Scientist: The target is nucleoside 2-deoxyribosyltransferase: MQKKIYIAGQFEYADDISSKMRELEKRGFLITHDWTKFESYQDDCVKMGKSAELDIDGVKNAEILICVMTDGEYEYRGTFTEIGCALGLGKKIIIINNNNNRESFCMTNCFYHHPAIIHVDSWEECLKLPCIFK

The starting antibody Fv, with heavy (HC) and light (LC) chains each numbered sequentially, is: VH: QVQLQESGPGLVKPSQTLSLTCTVSAYSNNIFDLWNWIRQHPGKGLEWIGYIIFDGFTRYNPSLKSRVTISRDTSKNQFSLKLSSVTAADTAVYYCARMHVKKTLDSWGQGTTLTVSS VL: DIQMTQSPSSLSASVGDRVTITCRASQNINDKLAWYQQKPGKVPKPLIYSASNLSSGVPSRFSGSGSGTDFTLTISSLQPEDVATYFCHQRGRGTQTFGAGTKLELK

Co-folded model of the target and the binder:
Amino acid sequence: MQKKIYIAGQFEYADDISSKMRELEKRGFLITHDWTKFESYQDDCVKMGKSAELDIDGVKNAEILICVMTDGEYEYRGTFTEIGCALGLGKKIIIINNNNNRESFCMTNCFYHHPAIIHVDSWEECLKLPCIFK
Amino acid sequence: QVQLQESGPGLVKPSQTLSLTCTVSAYSNNIFDLWNWIRQHPGKGLEWIGYIIFDGFTRYNPSLKSRVTISRDTSKNQFSLKLSSVTAADTAVYYCARMHVKKTLDSWGQGTTLTVSS
Amino acid sequence: DIQMTQSPSSLSASVGDRVTITCRASQNINDKLAWYQQKPGKVPKPLIYSASNLSSGVPSRFSGSGSGTDFTLTISSLQPEDVATYFCHQRGRGTQTFGAGTKLELK
Repeated sequence: MQKKIYIAGQFEYADDISSKMRELEKRGFLITHDWTKFESYQDDCVKMGKSAELDIDGVKNAEILICVMTDGEYEYRGTFTEIGCALGLGKKIIIINNNNNRESFCMTNCFYHHPAIIHVDSWEECLKLPCIFK
Repeated sequence: QVQLQESGPGLVKPSQTLSLTCTVSAYSNNIFDLWNWIRQHPGKGLEWIGYIIFDGFTRYNPSLKSRVTISRDTSKNQFSLKLSSVTAADTAVYYCARMHVKKTLDSWGQGTTLTVSS
Repeated sequence: DIQMTQSPSSLSASVGDRVTITCRASQNINDKLAWYQQKPGKVPKPLIYSASNLSSGVPSRFSGSGSGTDFTLTISSLQPEDVATYFCHQRGRGTQTFGAGTKLELK
């Protein structure tokens, strides 16, 4: 059975996240939705709504949600929406944050601390987790 | 095809706040675009000031962060730069520019010269 | 913050010469380096993105190479219209830094 993964993260890092998706595909995983290739525009509410549908369908279809949350100043509003969806559906959730200090802004969000979430410090550490590594 | 146009005062006195606006011609705010301010000092290279993205998140050059605010008006296809407490060292040509996160700074305004003088 | 050391600061070369310009980042920026050309009185023009990808409309005599910290722009056969100042630009860690520039002149 091919494991199905959704990767969430910051639009600014779309090219880095796209590379991570390609790496997982080469390892035999299915990426449930590649939002890094879906161009949308803020003044196009129809296309923004379609983006939201595709993102949520991607989370619903995944077994594992991986959240790349390595920017200490970013709010991750979309990522936390996807975390909330995954928590409600009982999906496995991994947060990658290579900032171990208390200055990371996303740590001020209470959902970051939900006890069901697996926390790792790096992409490499994420790949070693039993739910990823087989 | 994206066209950017800077507007602002041209001359500002020391200690005042510089305010510049970039008007982006007639179309879309792509969610993967970074909307940058960049300046070029006389006889020197380029210095990145900061950018704003579609959701209002900003990132600034650490050396300028205490004096810089970048904002946008989503209804007017504009984004703006405020630089406080200017000195003669802030005299430069100021550019606005677009970068797609997968590419590079591919659309630049024509630049506007700011002179800080008594 | 990431420092970019660009060399040489200036360079004279003849038409037909192979020209190389280098940039060194103070930290690993993967492939997040671009090259720009700026002619006097003009705005910068992109040449290379993601270290090695040619921007649209750029002649094939331009190429970029490198990853990590060391990067090179190469002009395989210099043409008169290539007289300009060249800048590298990094965005590997969110903030952006330009190299100091290389002024390229004909002989």

All the structures and outcomes we discuss are computed predictions, not experimental measurements.

The first candidate changes HC asparagine 29 to isoleucine. What happens?

Colleague: HC Asn29, in CDR-H1, shares a backbone-to-backbone hydrogen bond with target Gln42. The candidate is expected to be a far weaker binder and has no reliable pose. A branched side chain may distort this stretch of backbone.

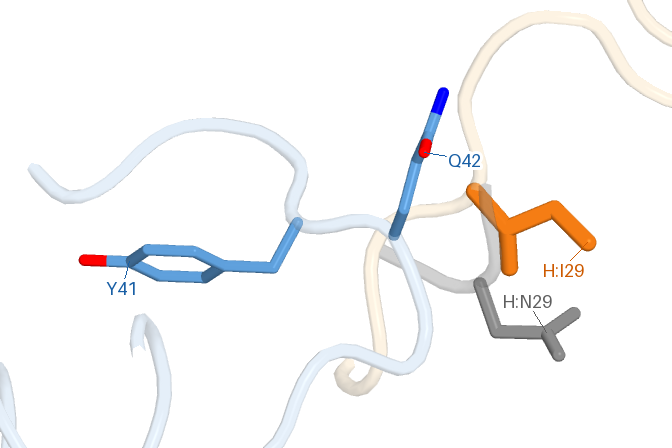
HC asparagine 29 to isoleucine beside target Tyr41 and Gln42, with the old side chain gray, the new one orange and target residues blue. Throughout, dashed lines are the polar contacts of just the one model drawn; the text goes by what most predictions agree on, which may be fewer bonds.

Scientist: What about HC asparagine 29 to serine?

Colleague: The same bond to target Gln42 is at stake. This candidate is superior by the score and becomes the template, the design that edits build on and are compared with. The bond persists, so contacts don't explain the gain; perhaps a smaller residue suits the loop.

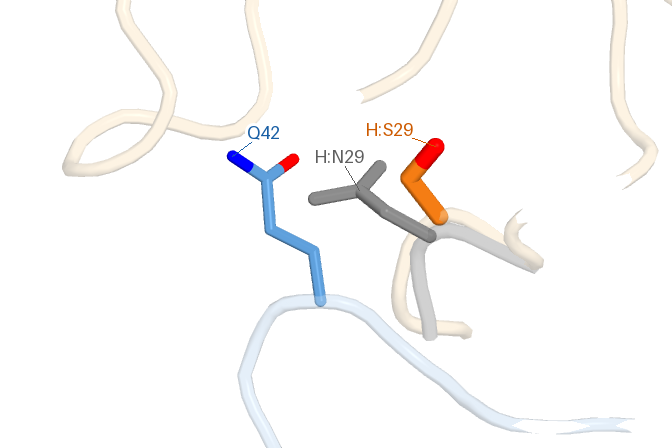
HC asparagine 29 to serine, with target Gln42.

Scientist: And HC isoleucine 31 to proline with LC arginine 93 to glycine?

Colleague: HC Ile31 rests against target Phe11 and pairs its backbone with that of target Ser40, while LC Arg93, in CDR-L3, grazes target Tyr13. The pair is far inferior by the score, with no dependable placement. Proline cannot donate a backbone hydrogen bond and glycine can loosen a loop, so either might be responsible.

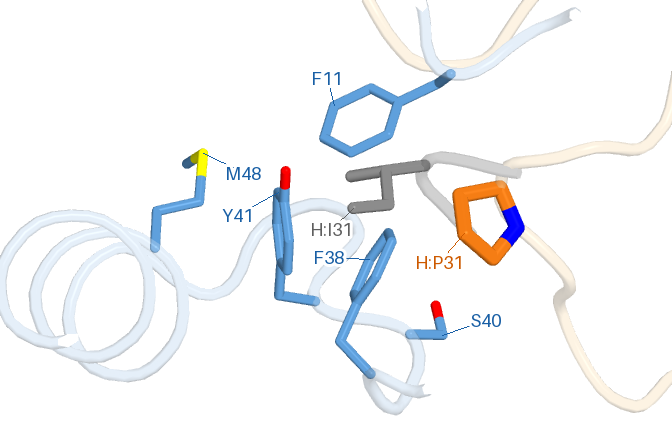
HC isoleucine 31 to proline, near target Phe11, Ser40 and Tyr41.

Scientist: How does HC serine 29 to isoleucine fare with HC isoleucine 31 to leucine?

Colleague: The old residues make backbone hydrogen bonds to target Gln42 and Ser40 respectively, and HC Ile31 also touches target Phe11. A much weaker binder is expected, and its pose is uncertain. Isoleucine at HC position 29 does badly alone, making it the likelier cause, though leucine may contribute.

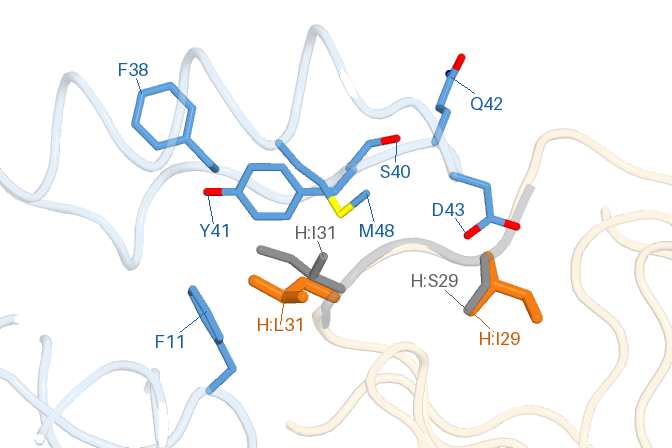
HC serine 29 to isoleucine and isoleucine 31 to leucine, with target Phe11, Ser40 and Gln42.

Scientist: What of HC histidine 100 to tyrosine plus LC lysine 32 to arginine?

Colleague: HC His100, in CDR-H3, hydrogen-bonds to target Glu39, and LC Lys32, in CDR-L1, forms salt bridges with target Asp15 and Asp16. By the score this is far inferior, and no trustworthy complex emerges. Arginine keeps the charge, so added bulk at either site may be the trouble.

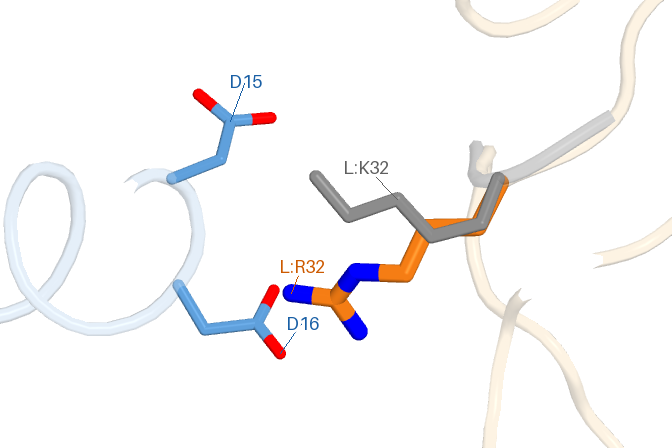
LC lysine 32 to arginine, beside target Asp15 and Asp16.

Scientist: Suppose we take HC asparagine 30 to glycine with HC isoleucine 31 to proline?

Colleague: HC Asn30 hydrogen-bonds to target Glu39 and leans on target Tyr41; HC Ile31 meets target Phe11 and Ser40. This candidate is expected to be a stronger binder, and both edits enter the template. HC Pro31 lies against target Phe11 and Tyr41, while HC Gly30 only brushes target Tyr41 and Gln42. Both old hydrogen bonds go, as does one from HC Arg72 to target Gln42. Proline's ring suits aromatic neighbors, and flexible glycine may let the loop accommodate it, but neither edit is tested alone.

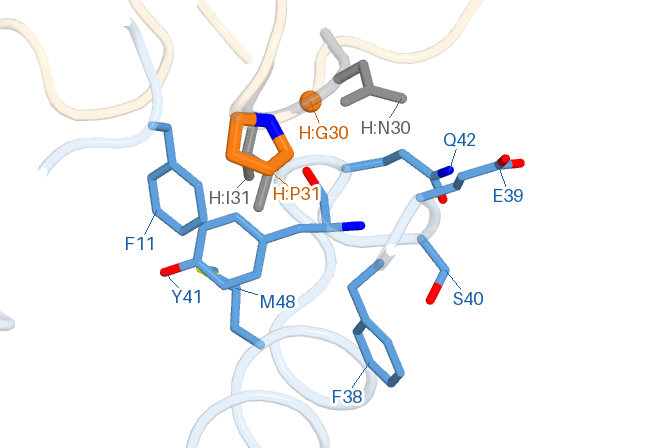
HC asparagine 30 to glycine and isoleucine 31 to proline, with target Phe11, Glu39, Ser40 and Tyr41.

Scientist: And HC serine 29 to isoleucine alongside HC proline 31 to glutamate?

Colleague: HC Ser29 now just skims target Tyr41 and Gln42, and HC Pro31 sits against target Phe11 and Tyr41. The result is far inferior by the score, without a credible pose. Isoleucine is again suspect, and a charge beside those rings could also be costly.

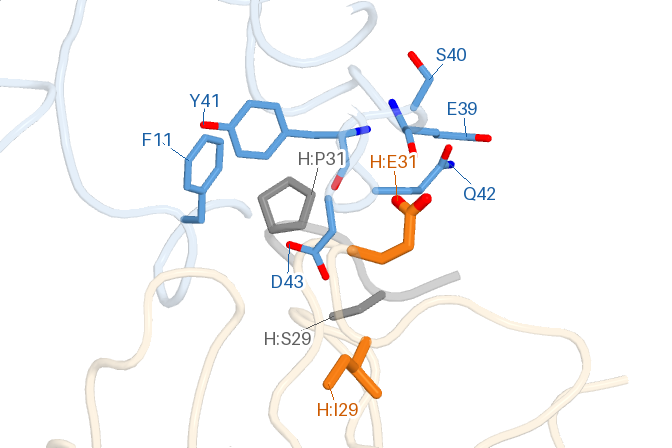
HC serine 29 to isoleucine and proline 31 to glutamate, near target Phe11, Tyr41 and Gln42.

Scientist: What does HC isoleucine 53 to alanine do?

Colleague: HC Ile53, in CDR-H2, makes only glancing contact with target Tyr74. Alanine is superior by the score and joins the template. It has no lasting target contact itself, but HC Asp55 settles against target Tyr74 and loses a salt bridge to target Arg77, while HC Phe54 leaves target Phe11. The benefit is probably indirect, with less bulk letting the loop reseat.

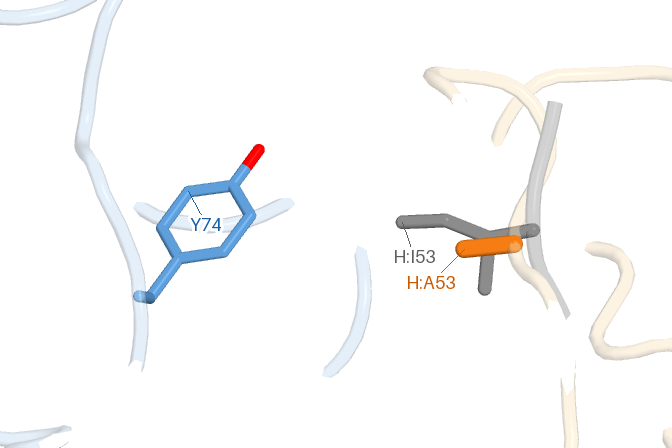
HC isoleucine 53 to alanine, with target Tyr74.

Scientist: How about HC proline 31 to methionine and LC glycine 94 to arginine?

Colleague: HC Pro31 contacts target Phe11 and Tyr41; LC Gly94 hardly reaches target Glu12 and Tyr13. The candidate is about level by the score, so the template stays. HC Met31 keeps target Phe11 and trades target Tyr41 for the backbone bond to target Ser40, plausibly an even exchange. LC Arg94 makes only faint contacts.

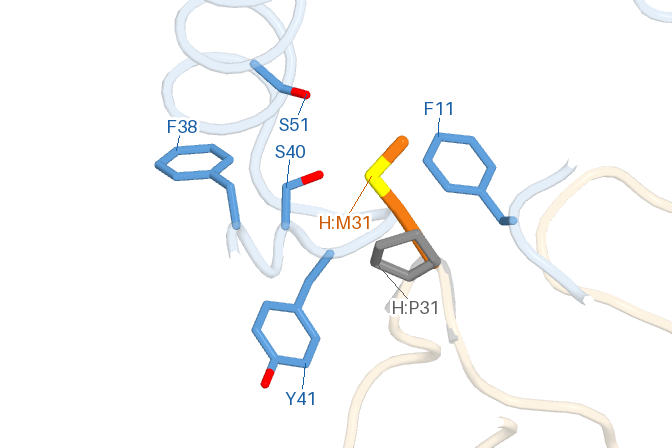
HC proline 31 to methionine, among target Phe11, Ser40 and Tyr41.

Scientist: And HC valine 101 to asparagine?

Colleague: HC Val101, in CDR-H3, presses against target Glu12. With asparagine the design is expected to be a far weaker binder, and it cannot be placed with confidence. Although glutamate is charged, its stem is nonpolar, which may explain why valine suits this spot.

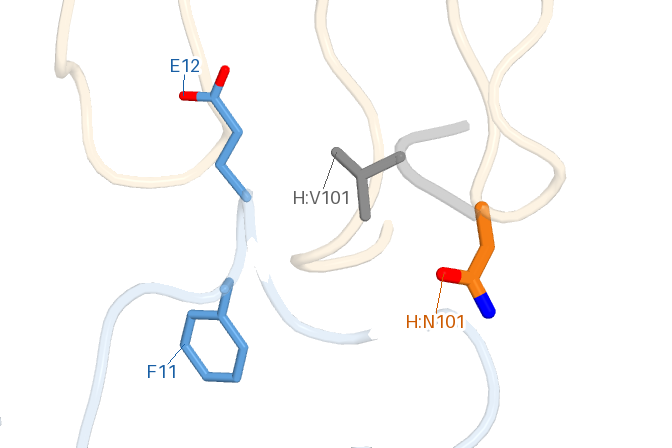
HC valine 101 to asparagine, beside target Phe11 and Glu12.

Scientist: What follows from HC phenylalanine 57 to tryptophan with HC lysine 102 to asparagine?

Colleague: HC Phe57 lies against target Glu73 and Tyr74, and HC Lys102 hydrogen-bonds to the backbone of target Thr36. The candidate is greatly inferior by the score, its pose unresolved. Tryptophan may be too large or asparagine too short; their effects can't be separated.

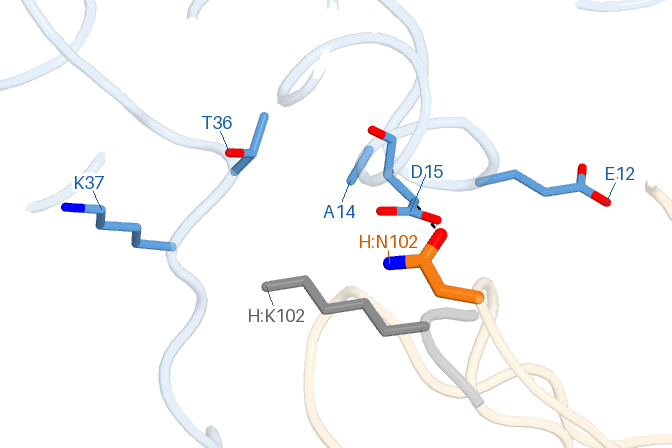
HC lysine 102 to asparagine, near target Asp15, Thr36 and Lys37.

Scientist: And HC serine 28 to asparagine with HC proline 31 to histidine?

Colleague: HC Ser28 touches target Gln42, and HC Pro31 touches target Phe11 and Tyr41. Expected binding is about the same, and neither edit is kept. HC Asn28 meets target Tyr41 and hydrogen-bonds to target Asp43, while HC His31 contacts target Phe11 and bonds to the backbone of target Ser40. Losses elsewhere, including HC Phe32 against target Phe38, may offset these gains.

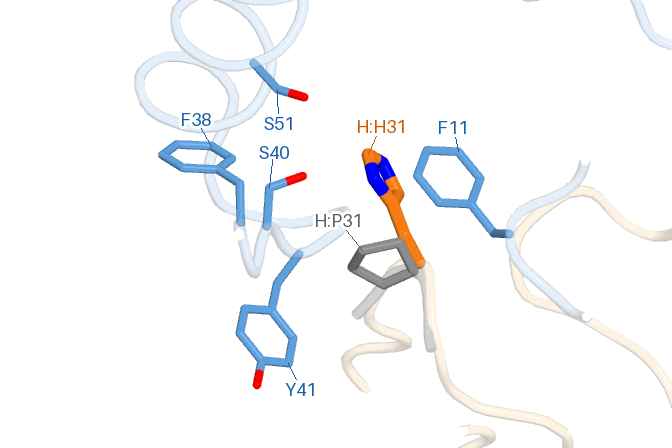
HC proline 31 to histidine, with target Phe11, Phe38 and Ser40.

Scientist: What about HC phenylalanine 32 to valine?

Colleague: HC Phe32, in CDR-H1, nestles among target Phe11, Ala14, Thr36 and Phe38. Valine is expected to give a weaker binder. Of those partners it retains only target Phe38, presumably because it is too small to span the patch that the ring covers.

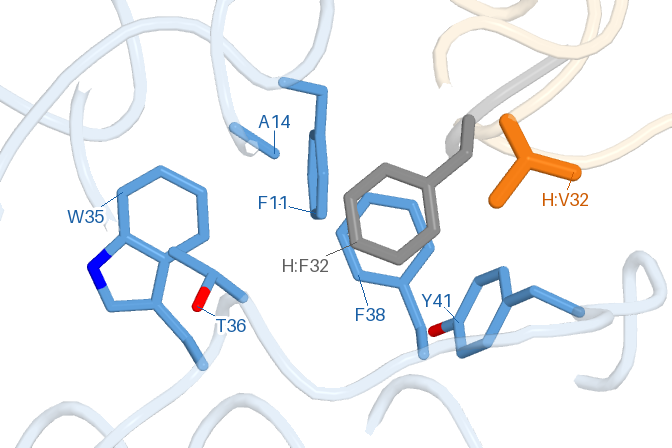
HC phenylalanine 32 to valine, among target Phe11, Ala14, Thr36 and Phe38.

Scientist: How do HC serine 28 to arginine and HC tyrosine 51 to leucine do together?

Colleague: HC Ser28 rests on target Gln42, and HC Tyr51, in CDR-H2, hydrogen-bonds to target Glu12. The score is essentially unchanged, and the template stands. HC Arg28 reaches target Tyr41 and forms salt bridges with target Asp43 and Asp44, while HC Leu51 has no stable contact. The new bridges may compensate for the lost bond, or both may matter little.

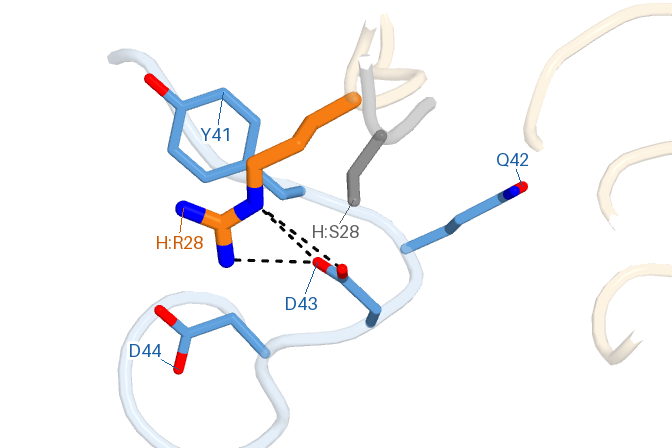
HC serine 28 to arginine, with target Tyr41, Gln42, Asp43 and Asp44.

Scientist: And HC arginine 59 to aspartate?

Colleague: HC Arg59, in CDR-H2, forms salt bridges with target Glu12, Asp71 and Glu73. The prediction is a much weaker binder, with no settled pose. That acidic cluster probably repels another negative charge.

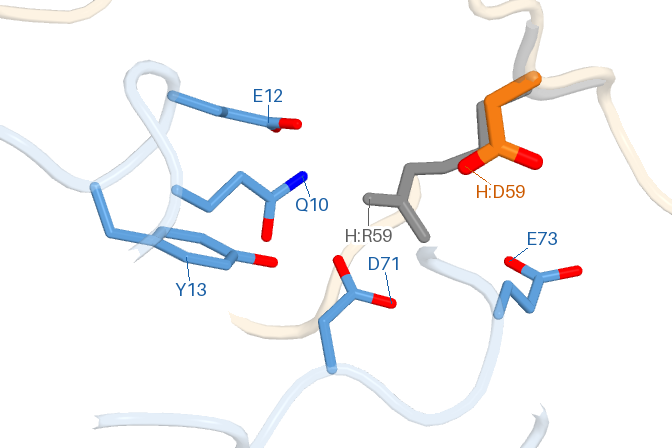
HC arginine 59 to aspartate, near target Glu12, Asp71 and Glu73.

Scientist: What happens with HC glycine 30 to tyrosine?

Colleague: HC Gly30 only grazes target Tyr41. Tyrosine is far inferior by the score. It does touch target Glu39, but HC Ser28 leaves target Gln42, HC Val101 leaves target Glu12, and HC Lys102 switches from target Thr36 to target Glu12. Replacing the flexible residue beside HC Pro31 with a large ring seems to shift the wider interface.

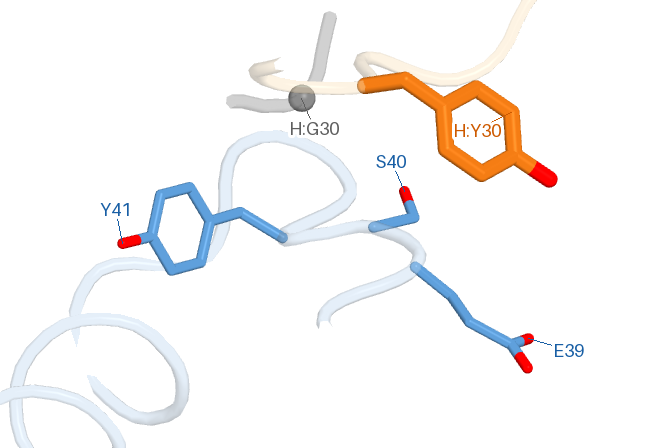
HC glycine 30 to tyrosine, with target Glu39, Ser40 and Tyr41.

Scientist: And HC arginine 59 to tyrosine?

Colleague: This replaces the same bridges to target Glu12, Asp71 and Glu73. A far weaker binder is expected, with no convincing pose. Since neutral tyrosine fares badly as aspartate does, losing the positive charge likely matters even without repulsion.

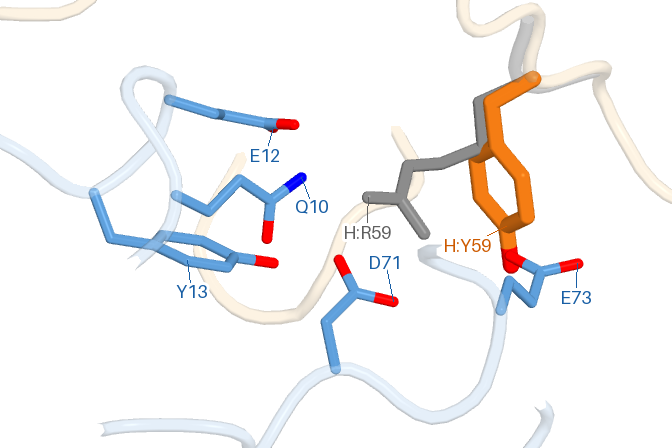
HC arginine 59 to tyrosine, beside target Glu12, Asp71 and Glu73.

Scientist: Which design is best overall?

Colleague: The template carrying HC Ser29, Gly30, Pro31 and Ala53, which is expected to be a far stronger binder than the start and has a confidently predicted interface. Its sequence is: VH: QVQLQESGPGLVKPSQTLSLTCTVSAYSSGPFDLWNWIRQHPGKGLEWIGYIAFDGFTRYNPSLKSRVTISRDTSKNQFSLKLSSVTAADTAVYYCARMHVKKTLDSWGQGTTLTVSS VL: DIQMTQSPSSLSASVGDRVTITCRASQNINDKLAWYQQKPGKVPKPLIYSASNLSSGVPSRFSGSGSGTDFTLTISSLQPEDVATYFCHQRGRGTQTFGAGTKLELK

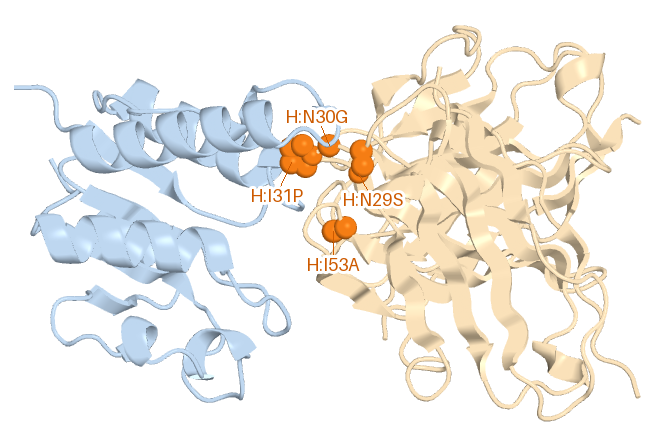
The whole final complex, with the target pale blue, the binder pale orange and side chains that differ from the start as orange spheres.

Scientist: So what does this target want from a binder?

Colleague: The predictions favor positive charge facing its acidic residues, above all HC Arg59 at target Glu12, Asp71 and Glu73. Framework HC Lys65 and HC Arg72 bridge to target Glu73 and Asp43 respectively, and LC Lys32 to target Asp16, though their individual worth is untested.

They also favor an aromatic ring at HC position 32 against the patch around target Phe11, and nonpolar HC Val101 against target Glu12. HC Phe57 and HC Lys102 look worth keeping, on evidence from a joint change only. Small residues are preferred at HC positions 29, 30 and 53, apparently for loop shape. With HC Gly30 in place, proline suits HC position 31, although candidates containing methionine or histidine there come out level.

The predictions argue against isoleucine at HC position 29, tyrosine at HC position 30, shrinking HC Phe32, making HC Val101 polar and removing the positive charge of HC Arg59. They also suggest judging any new contact alongside those lost elsewhere.